Engineer: The target is a DUF503 domain-containing protein from Bacillota, possibly just one domain of it, and the binder is a nanobody.

Target: MKHRLGLLSLELHFPLAHSLKDKRAIVKSLIAKIRGRFNVSVAEVGHQEVWQRARIVIAVVSGNALEVEKTFAAITNFVESALAEGTILDATEELF

Starting nanobody: EVQLVESGGGLVQAGGSLRLSCVASGITGSITAMAWYRQPPGNERDWVATITEYKIQYADSVKGRFTVSRDNAKNTLYLQMNSLEPEDTATYYCWDIRRGIWGQGTLVTVSS

Structure prediction before any mutation:
């Protein structure tokens, strides 16, 4: 049985963030919700100094590439529904 | 090399309508993540609307009155503005979020 490692990179935009503190609170809350709902590793990896942007990366391991892709689709949909005043600009998936 | 050019601004009476266009040139590929902002005279630039592959969002002050749309074949972003009020008076800018490029702006003046 061959394992698969997947990375999902999400580029995020928050047009109403008024400070780094506001943006960091939104991202921290989002990361916590992802971890609470999905068995994945997730971290903020880009745009840490920009009020209205963030990049997060989500990692998952499974014995099934289809399960990885299904998990990433579910995460993408969840993030769009959870962001009331924000959106995904781009989503990129990699399988190893 | 990449330019955004807004057009369609002008003088309009309160209650009227305008349609703004933003044409992207020098782009290889399509516009995917775009926004409209506006700058009222003497004030900061305010967010109006965002359109991405995933959703369209509007500022509360324009919901129900403004509609953003996109024609990917023409690399053109539109802003349909209805029920205009004097507080909508501003220079309107389009913004390519991923490329970090602003247009030059088009002035909208709403008189009573």
């Amino acid at each position: 049985m061959k394992h698969r490692l997947g990375l999902l990179s999400l580029e995020l935009h928050f047009p109403l963030a008024h400070s780094l503190k506001d943006k960091r609170a939104i991202v921290k809350s989002l990361i916590a919700k992802i971890r609470g709902r999905f068995n994945v590793s997730v971290a903020e990896v880009g745009h840490q100094e920009v009020w209205q942007r963030a990049r997060i990366v989500i990692a998952v391991v499974s014995g099934n590439a289809l399960e990885v892709e299904k998990t990433f689709a579910a995460i993408t949909n969840f993030v769009e529904s959870a962001l009331a005043e924000g959106t995904i600009l781009d989503a990129t998936e990699e399988l190893f | 090399e990449v330019q955004l050019v807004e057009s369609g601004g002008g003088l309009v009476q309160a209650g009227g309508s305008l349609r703004l266009s933003c044409v992207a040139s020098g782009i290889t590929g399509s516009i995917t993540a775009m926004a409209w902002y506006r700058q009222p005279p003497g004030n900061e630039r305010d967010w109006v609307a965002t359109i991405t592959e995933y959703k369209i969002q509007y500022a509360d002050s324009v919901k129900g009155r403004f509609t953003v749309s996109r024609d990917n074949a023409k690399n053109t972003l539109y802003l349909q503005m209805n029920s205009l009020e004097p507080e909508d008076t501003a220079t309107y800018y389009c913004w390519d979020i991923r490329r970090g490029i602003w247009g030059q702006g088009t002035l909208v003046t709403v008189s009573s």

How does it sit?

Analyst: All structures and binding outcomes here come from computation, not measurement. Numbering runs sequentially along each chain, without an antibody scheme. The nanobody's CDR2 lies across the target's E80 helix and the loop and strand that follow, with binder K55 pairing with E80. Framework W47 rests on target P15 and L16. In CDR3, I97 meets target H13 and L89, while R98 reaches D90.

Engineer: Take K55N+R98V. Binder K55 forms a salt bridge with E80, touches T87 and hydrogen-bonds to the backbone of E80, L83 and G86. R98 pairs with D90. Does this mutant leave binding intact?

Analyst: No, predicted binding is impaired, and the starting design remains our template, the best so far. No reliable pose emerges. Asparagine is probably too short to replace lysine's network, but two salt bridges go at once, so neither mutation can be singled out.

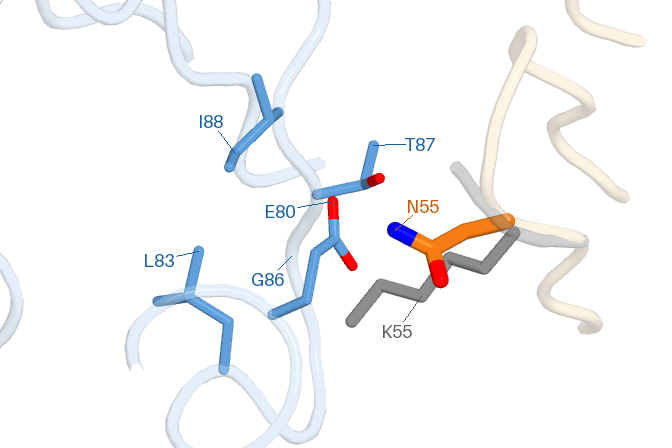
K55N laid onto the template's pose near target E80, L83 and G86, with the old side chain gray, the new one orange and target residues blue. Dashes in these pictures mark polar contacts in a single prediction; the text counts only contacts that most of the models share.

Engineer: In CDR2, T52 hydrogen-bonds to target T87, and Y54 lies against T76, E80 and I88. CDR3's W95 grazes H13. What does T52V+Y54T+W95D do to engagement?

Analyst: It probably weakens it, so the template stays. The mutant cannot be placed with confidence. Losing a hydroxyl at 52, losing a ring at 54 or adding charge at 95 could each contribute.

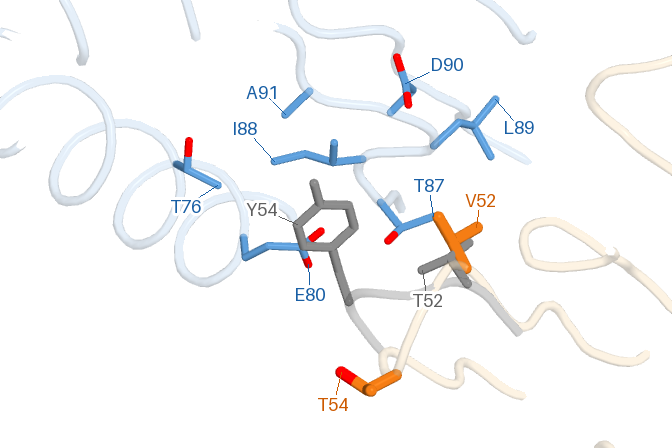
Y54T and T52V laid onto the template's pose near target T76, E80, T87 and I88.

Engineer: Is R98L alone expected to keep, gain or lose binding? The arginine has that salt bridge to target D90.

Analyst: Likely a large gain, and this becomes the template. Leucine gives up the charge pair and settles against target L89. I infer that covering this greasy strand residue is worth more than an exposed salt bridge, which competes with water.

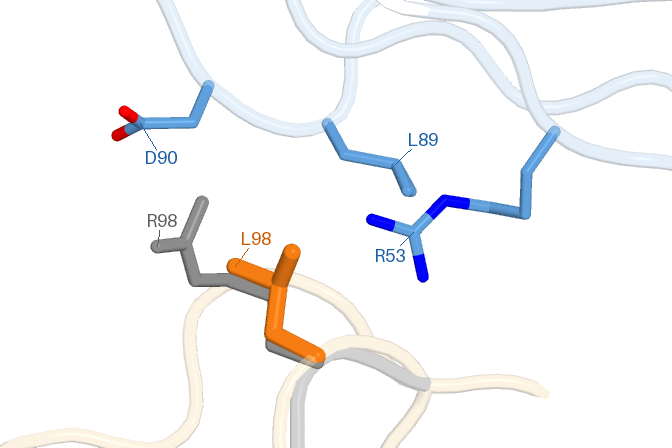
R98L beside target R53, L89 and D90.

Engineer: A33 in CDR1 touches target L89. T52 now contacts L89 too, and hydrogen-bonds to T87 and the I88 backbone. How does A33Y+T52S look?

Analyst: Very poor: predicted binding falls sharply, with no dependable pose, and we keep the template. Tyrosine may crowd the strand, while serine retains the hydroxyl but loses a methyl group. This pair cannot separate those effects.

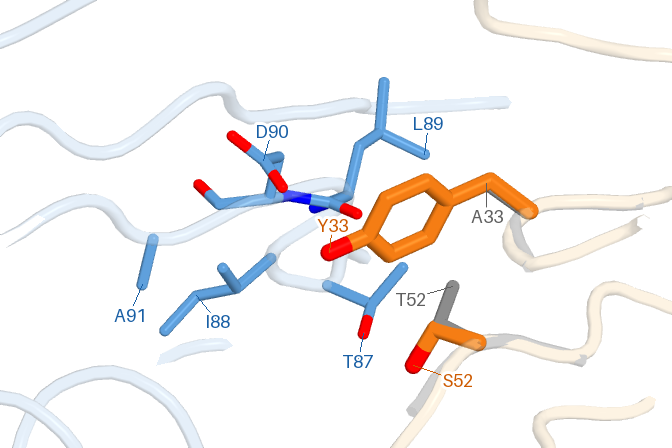
T52S and A33Y laid onto the template's pose along target T87 to A91.

Engineer: Binder I97 sits against target L89. Does binding survive I97V intact?

Analyst: No, it is predicted to weaken, so isoleucine stays. Valine touches H13 and L89, and binder L98 picks up target E11. Those added contacts don't explain the decline.

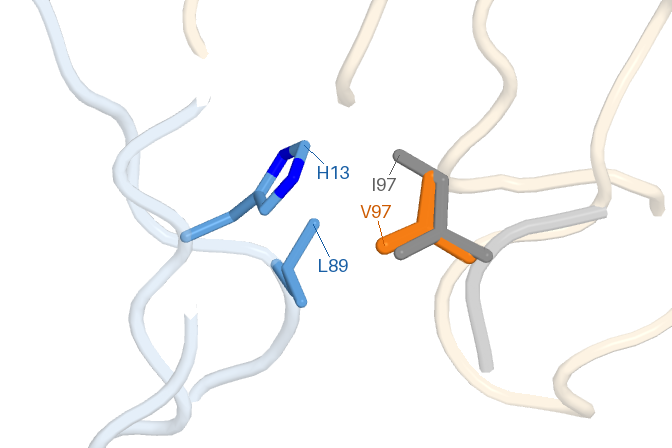
I97V beside target H13 and L89.

Engineer: Q57 in CDR2 touches target G86 and hydrogen-bonds to the A84 and G86 backbone. G100 in CDR3 has no lasting contact. What follows from Q57M+G100D?

Analyst: Probably stronger engagement, and both mutations enter the template. Methionine trades the hydrogen bonds for contact with P15, G86 and T87. Binder K55 loses some packing against E80, and D100 has no regular partner. A flexible nonpolar chain plausibly suits the proline, though the gain belongs to the pair.

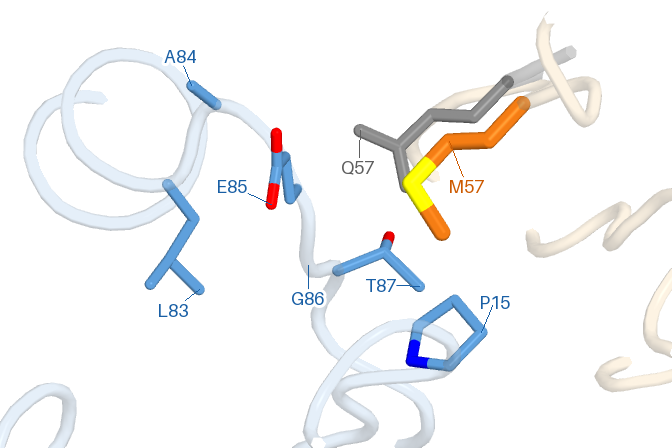
Q57M beside target P15, A84, G86 and T87.

Engineer: And A33Y by itself, replacing the alanine against target L89: keep, gain or lose?

Analyst: Likely a heavy loss, leaving the template unchanged. Again there is no trustworthy pose. Tyrosine alone is enough for that, which suggests little spare room between position 33 and the strand.

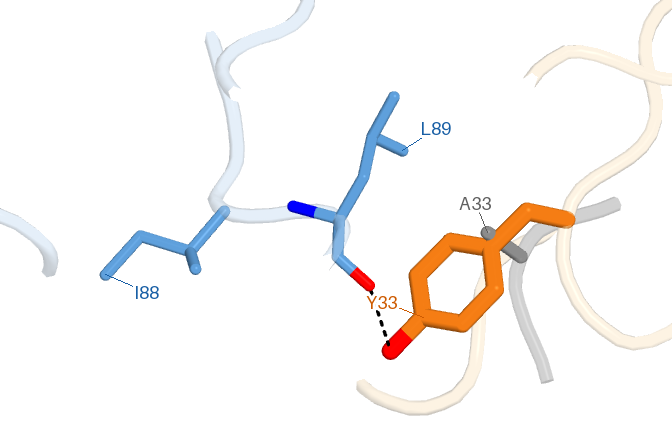
A33Y near target I88 and L89.

Engineer: Binder M57 covers target P15, G86 and T87, while L98 touches L89 and D90. How does M57Q+L98I look?

Analyst: Much poorer in the prediction, so neither is kept. Glutamine recovers its backbone hydrogen bonds but gives up P15 and T87. Isoleucine holds L89 but not D90, perhaps because it branches closer to the backbone. Either loss of coverage could matter.

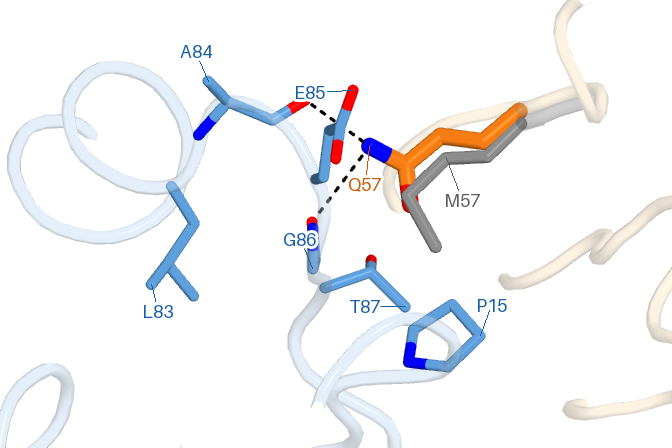
M57Q beside target P15, A84, G86 and T87.

Engineer: T50 in CDR2 only brushes target H13 and T87, and I97 rests on H13 and L89. Does T50G+I97W preserve binding?

Analyst: No, modelled binding is severely impaired, and the template stands. Glycine makes no sustained contact. Tryptophan spreads over target E11, R53, L89 and D90, but binder L98 loses both L89 and D90. The ring may displace its neighbour, although glycine could also loosen CDR2.

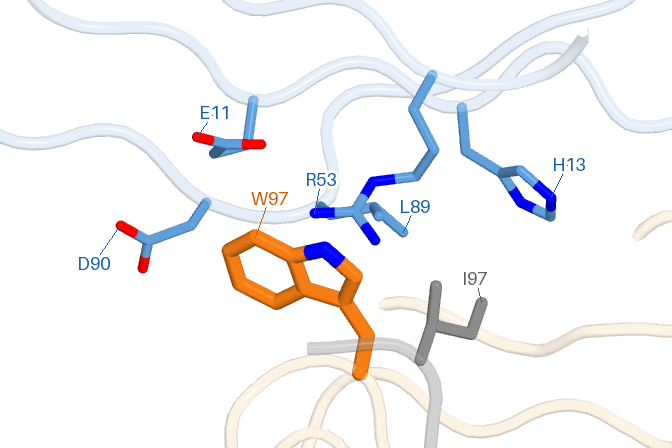
I97W among target E11, H13, R53, L89 and D90.

Engineer: What would L98K do to engagement, given leucine's contacts with target L89 and D90?

Analyst: Probably weaken it, so leucine remains. Lysine touches both and forms a salt bridge with D90, while binder A33 loses L89. As with arginine, pairing charges here seems to bring less than a compact hydrocarbon does.

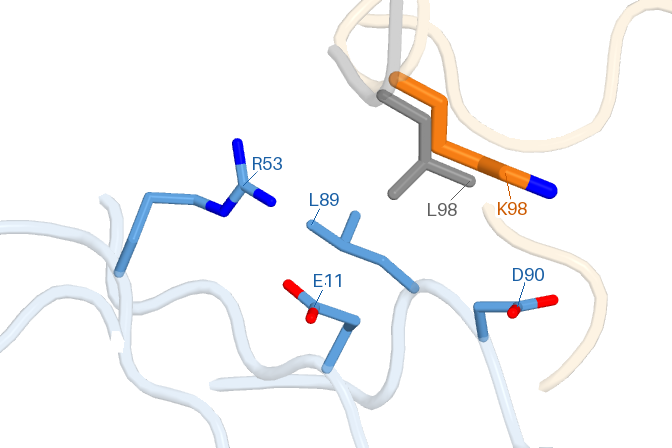
L98K near target E11, R53, L89 and D90.

Engineer: Consider A33S+E53R+W95S. Binder A33 touches target L89, E53 in CDR2 has no persistent contact, and W95 skims H13. Should binding hold, rise or fall?

Analyst: It is likely to rise, and all three join the template. Serine 33 still touches L89 and adds a hydrogen bond to its backbone. The binder's R53 and S95 make no stable contacts; its T50 now meets H13, and L98 leaves L89. A small hydroxyl plausibly suits the strand's edge, but no mutant isolates that contribution.

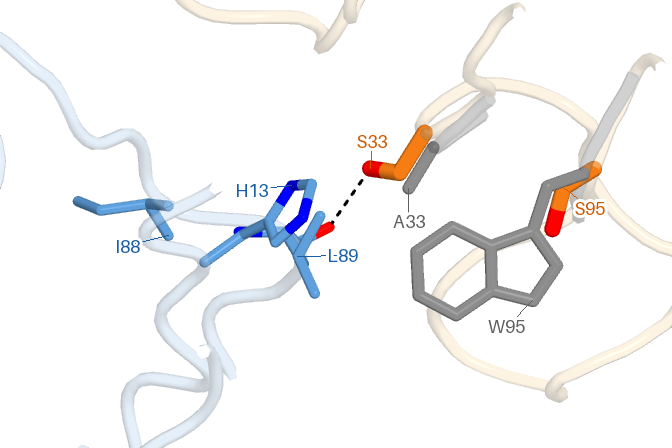
A33S and W95S near target H13, I88 and L89.

Engineer: In this template I97 touches target H13 and L89, and its backbone hydrogen-bonds to the target's R53. How does I97V look here?

Analyst: Unremarkable: predicted binding is about the same, and the template keeps isoleucine. Valine preserves all those contacts. The same mutation hurt earlier, so the extra methyl group's value seems to depend on its surroundings.

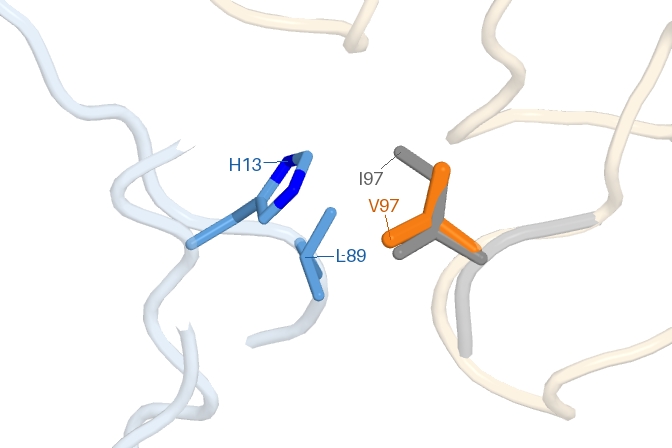
I97V against target H13 and L89.

Engineer: Binder L98 now lies against target E11 and D90. Does L98D leave binding intact?

Analyst: No, it is expected to suffer, and we keep leucine. Aspartate forms a salt bridge with the target's R53 but sits close to E11 and D90, both negative like itself. Repulsion probably outweighs the new pairing.

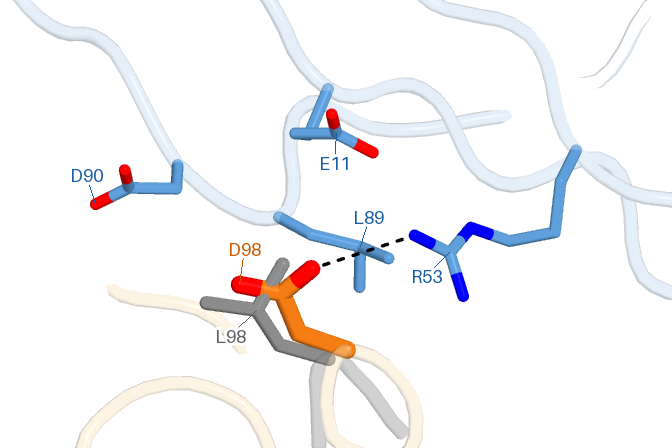
L98D among target E11, R53, L89 and D90.

Engineer: Binder S33 bonds to the L89 backbone, T50 touches H13, and K55 holds E80 and the nearby backbone. What is the forecast for S33A+T50L+K55Y?

Analyst: Probably far weaker engagement, with no convincing pose, so the template is unchanged. Alanine drops a hydrogen bond, leucine adds bulk, and tyrosine cannot supply lysine's charge. Both mutants that replace K55 lose their pose, which is suggestive, but each carries other mutations.

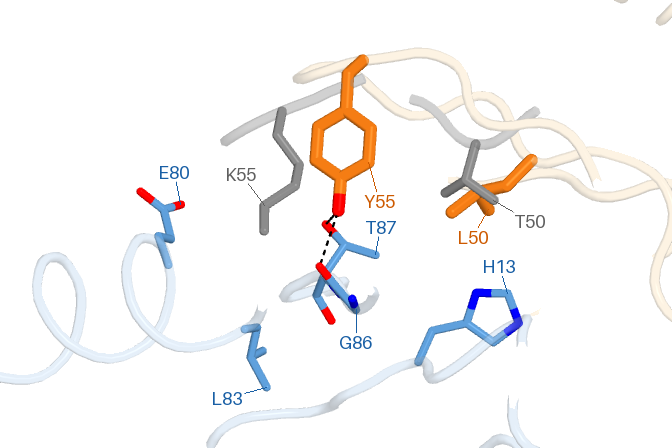
K55Y and T50L near target H13, E80, L83, G86 and T87.

Engineer: Would Y54L+L98F keep, gain or lose binding? Binder Y54 spans target T76, E80 and I88, and L98 contacts E11 and D90.

Analyst: It is likely to lose a great deal, and the template stays. Leucine 54 reaches only E80, while phenylalanine keeps E11 and D90. Binder K55 regains packing on E80, but T52 loses L89. The reduced coverage at 54 is one plausible cause, though the pair leaves it unresolved.

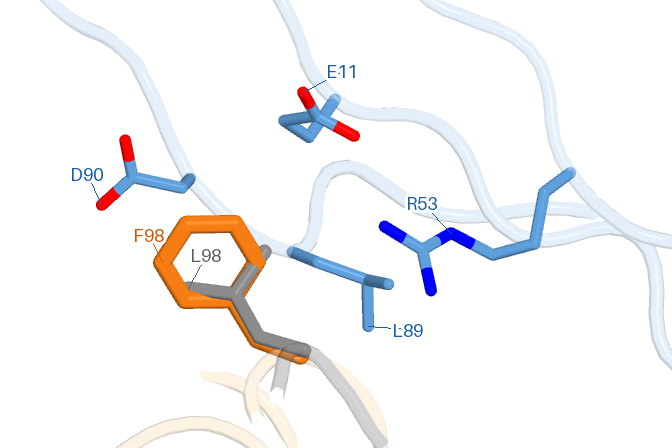
L98F near target E11, R53, L89 and D90.

Engineer: How does Y54L look alone, replacing the ring across target T76, E80 and I88?

Analyst: Poor: predicted binding deteriorates, so tyrosine stays. Again leucine touches only E80, and binder T52 loses L89. The longer aromatic side chain apparently bridges helix and strand as leucine cannot. The drop is smaller than with L98F included, implying that phenylalanine carries its own cost, which its contacts don't explain.

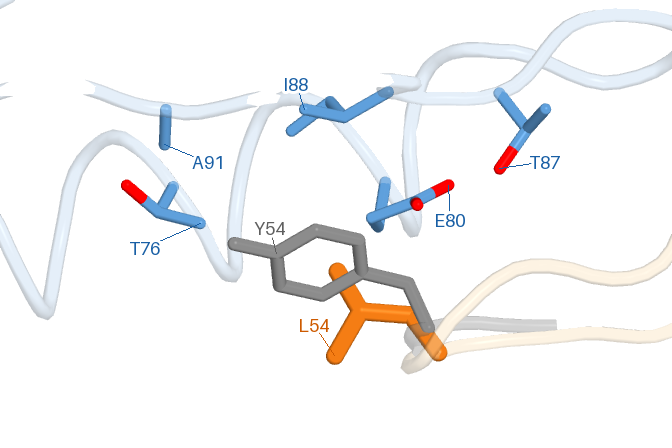
Y54L near target T76, E80 and I88.

Engineer: Which design comes out best overall?

Analyst: The template carrying A33S+E53R+Q57M+W95S+R98L+G100D. Its modelled interface is confident, and it is predicted to bind far better than the start.

Final nanobody: EVQLVESGGGLVQAGGSLRLSCVASGITGSITSMAWYRQPPGNERDWVATITRYKIMYADSVKGRFTVSRDNAKNTLYLQMNSLEPEDTATYYCSDILRDIWGQGTLVTVSS

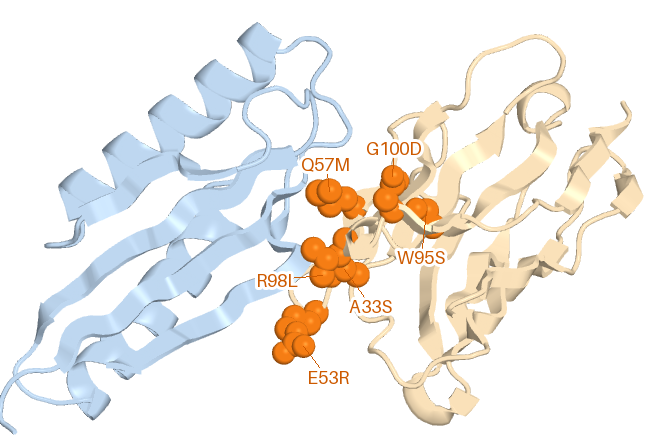
The whole final complex, with the target pale blue, the binder pale orange and side chains that differ from the start as orange spheres.

Engineer: So what does this target want from a binder?

Analyst: The predictions favor a close fit along the target's T87 to D90 strand. That means a small residue at binder position 33, where serine can bond to the backbone, and a medium aliphatic one at 97, against H13 and L89. At 98, beside E11 and D90, they favor leucine, the clearest single improvement.

On the helix side, they favor tyrosine at 54, spanning T76, E80 and I88. The best design also retains K55 for E80 and the adjoining backbone, T52 for T87, T50 for H13 and W47 for P15 and L16, and adds methionine at 57 beside P15. Those choices are not tested individually.

The predictions argue against tyrosine at 33, leucine at 54, and either charge at 98, even when it makes a salt bridge. Large rings at 97 or 98 also look unfavorable, though they appear only alongside other mutations.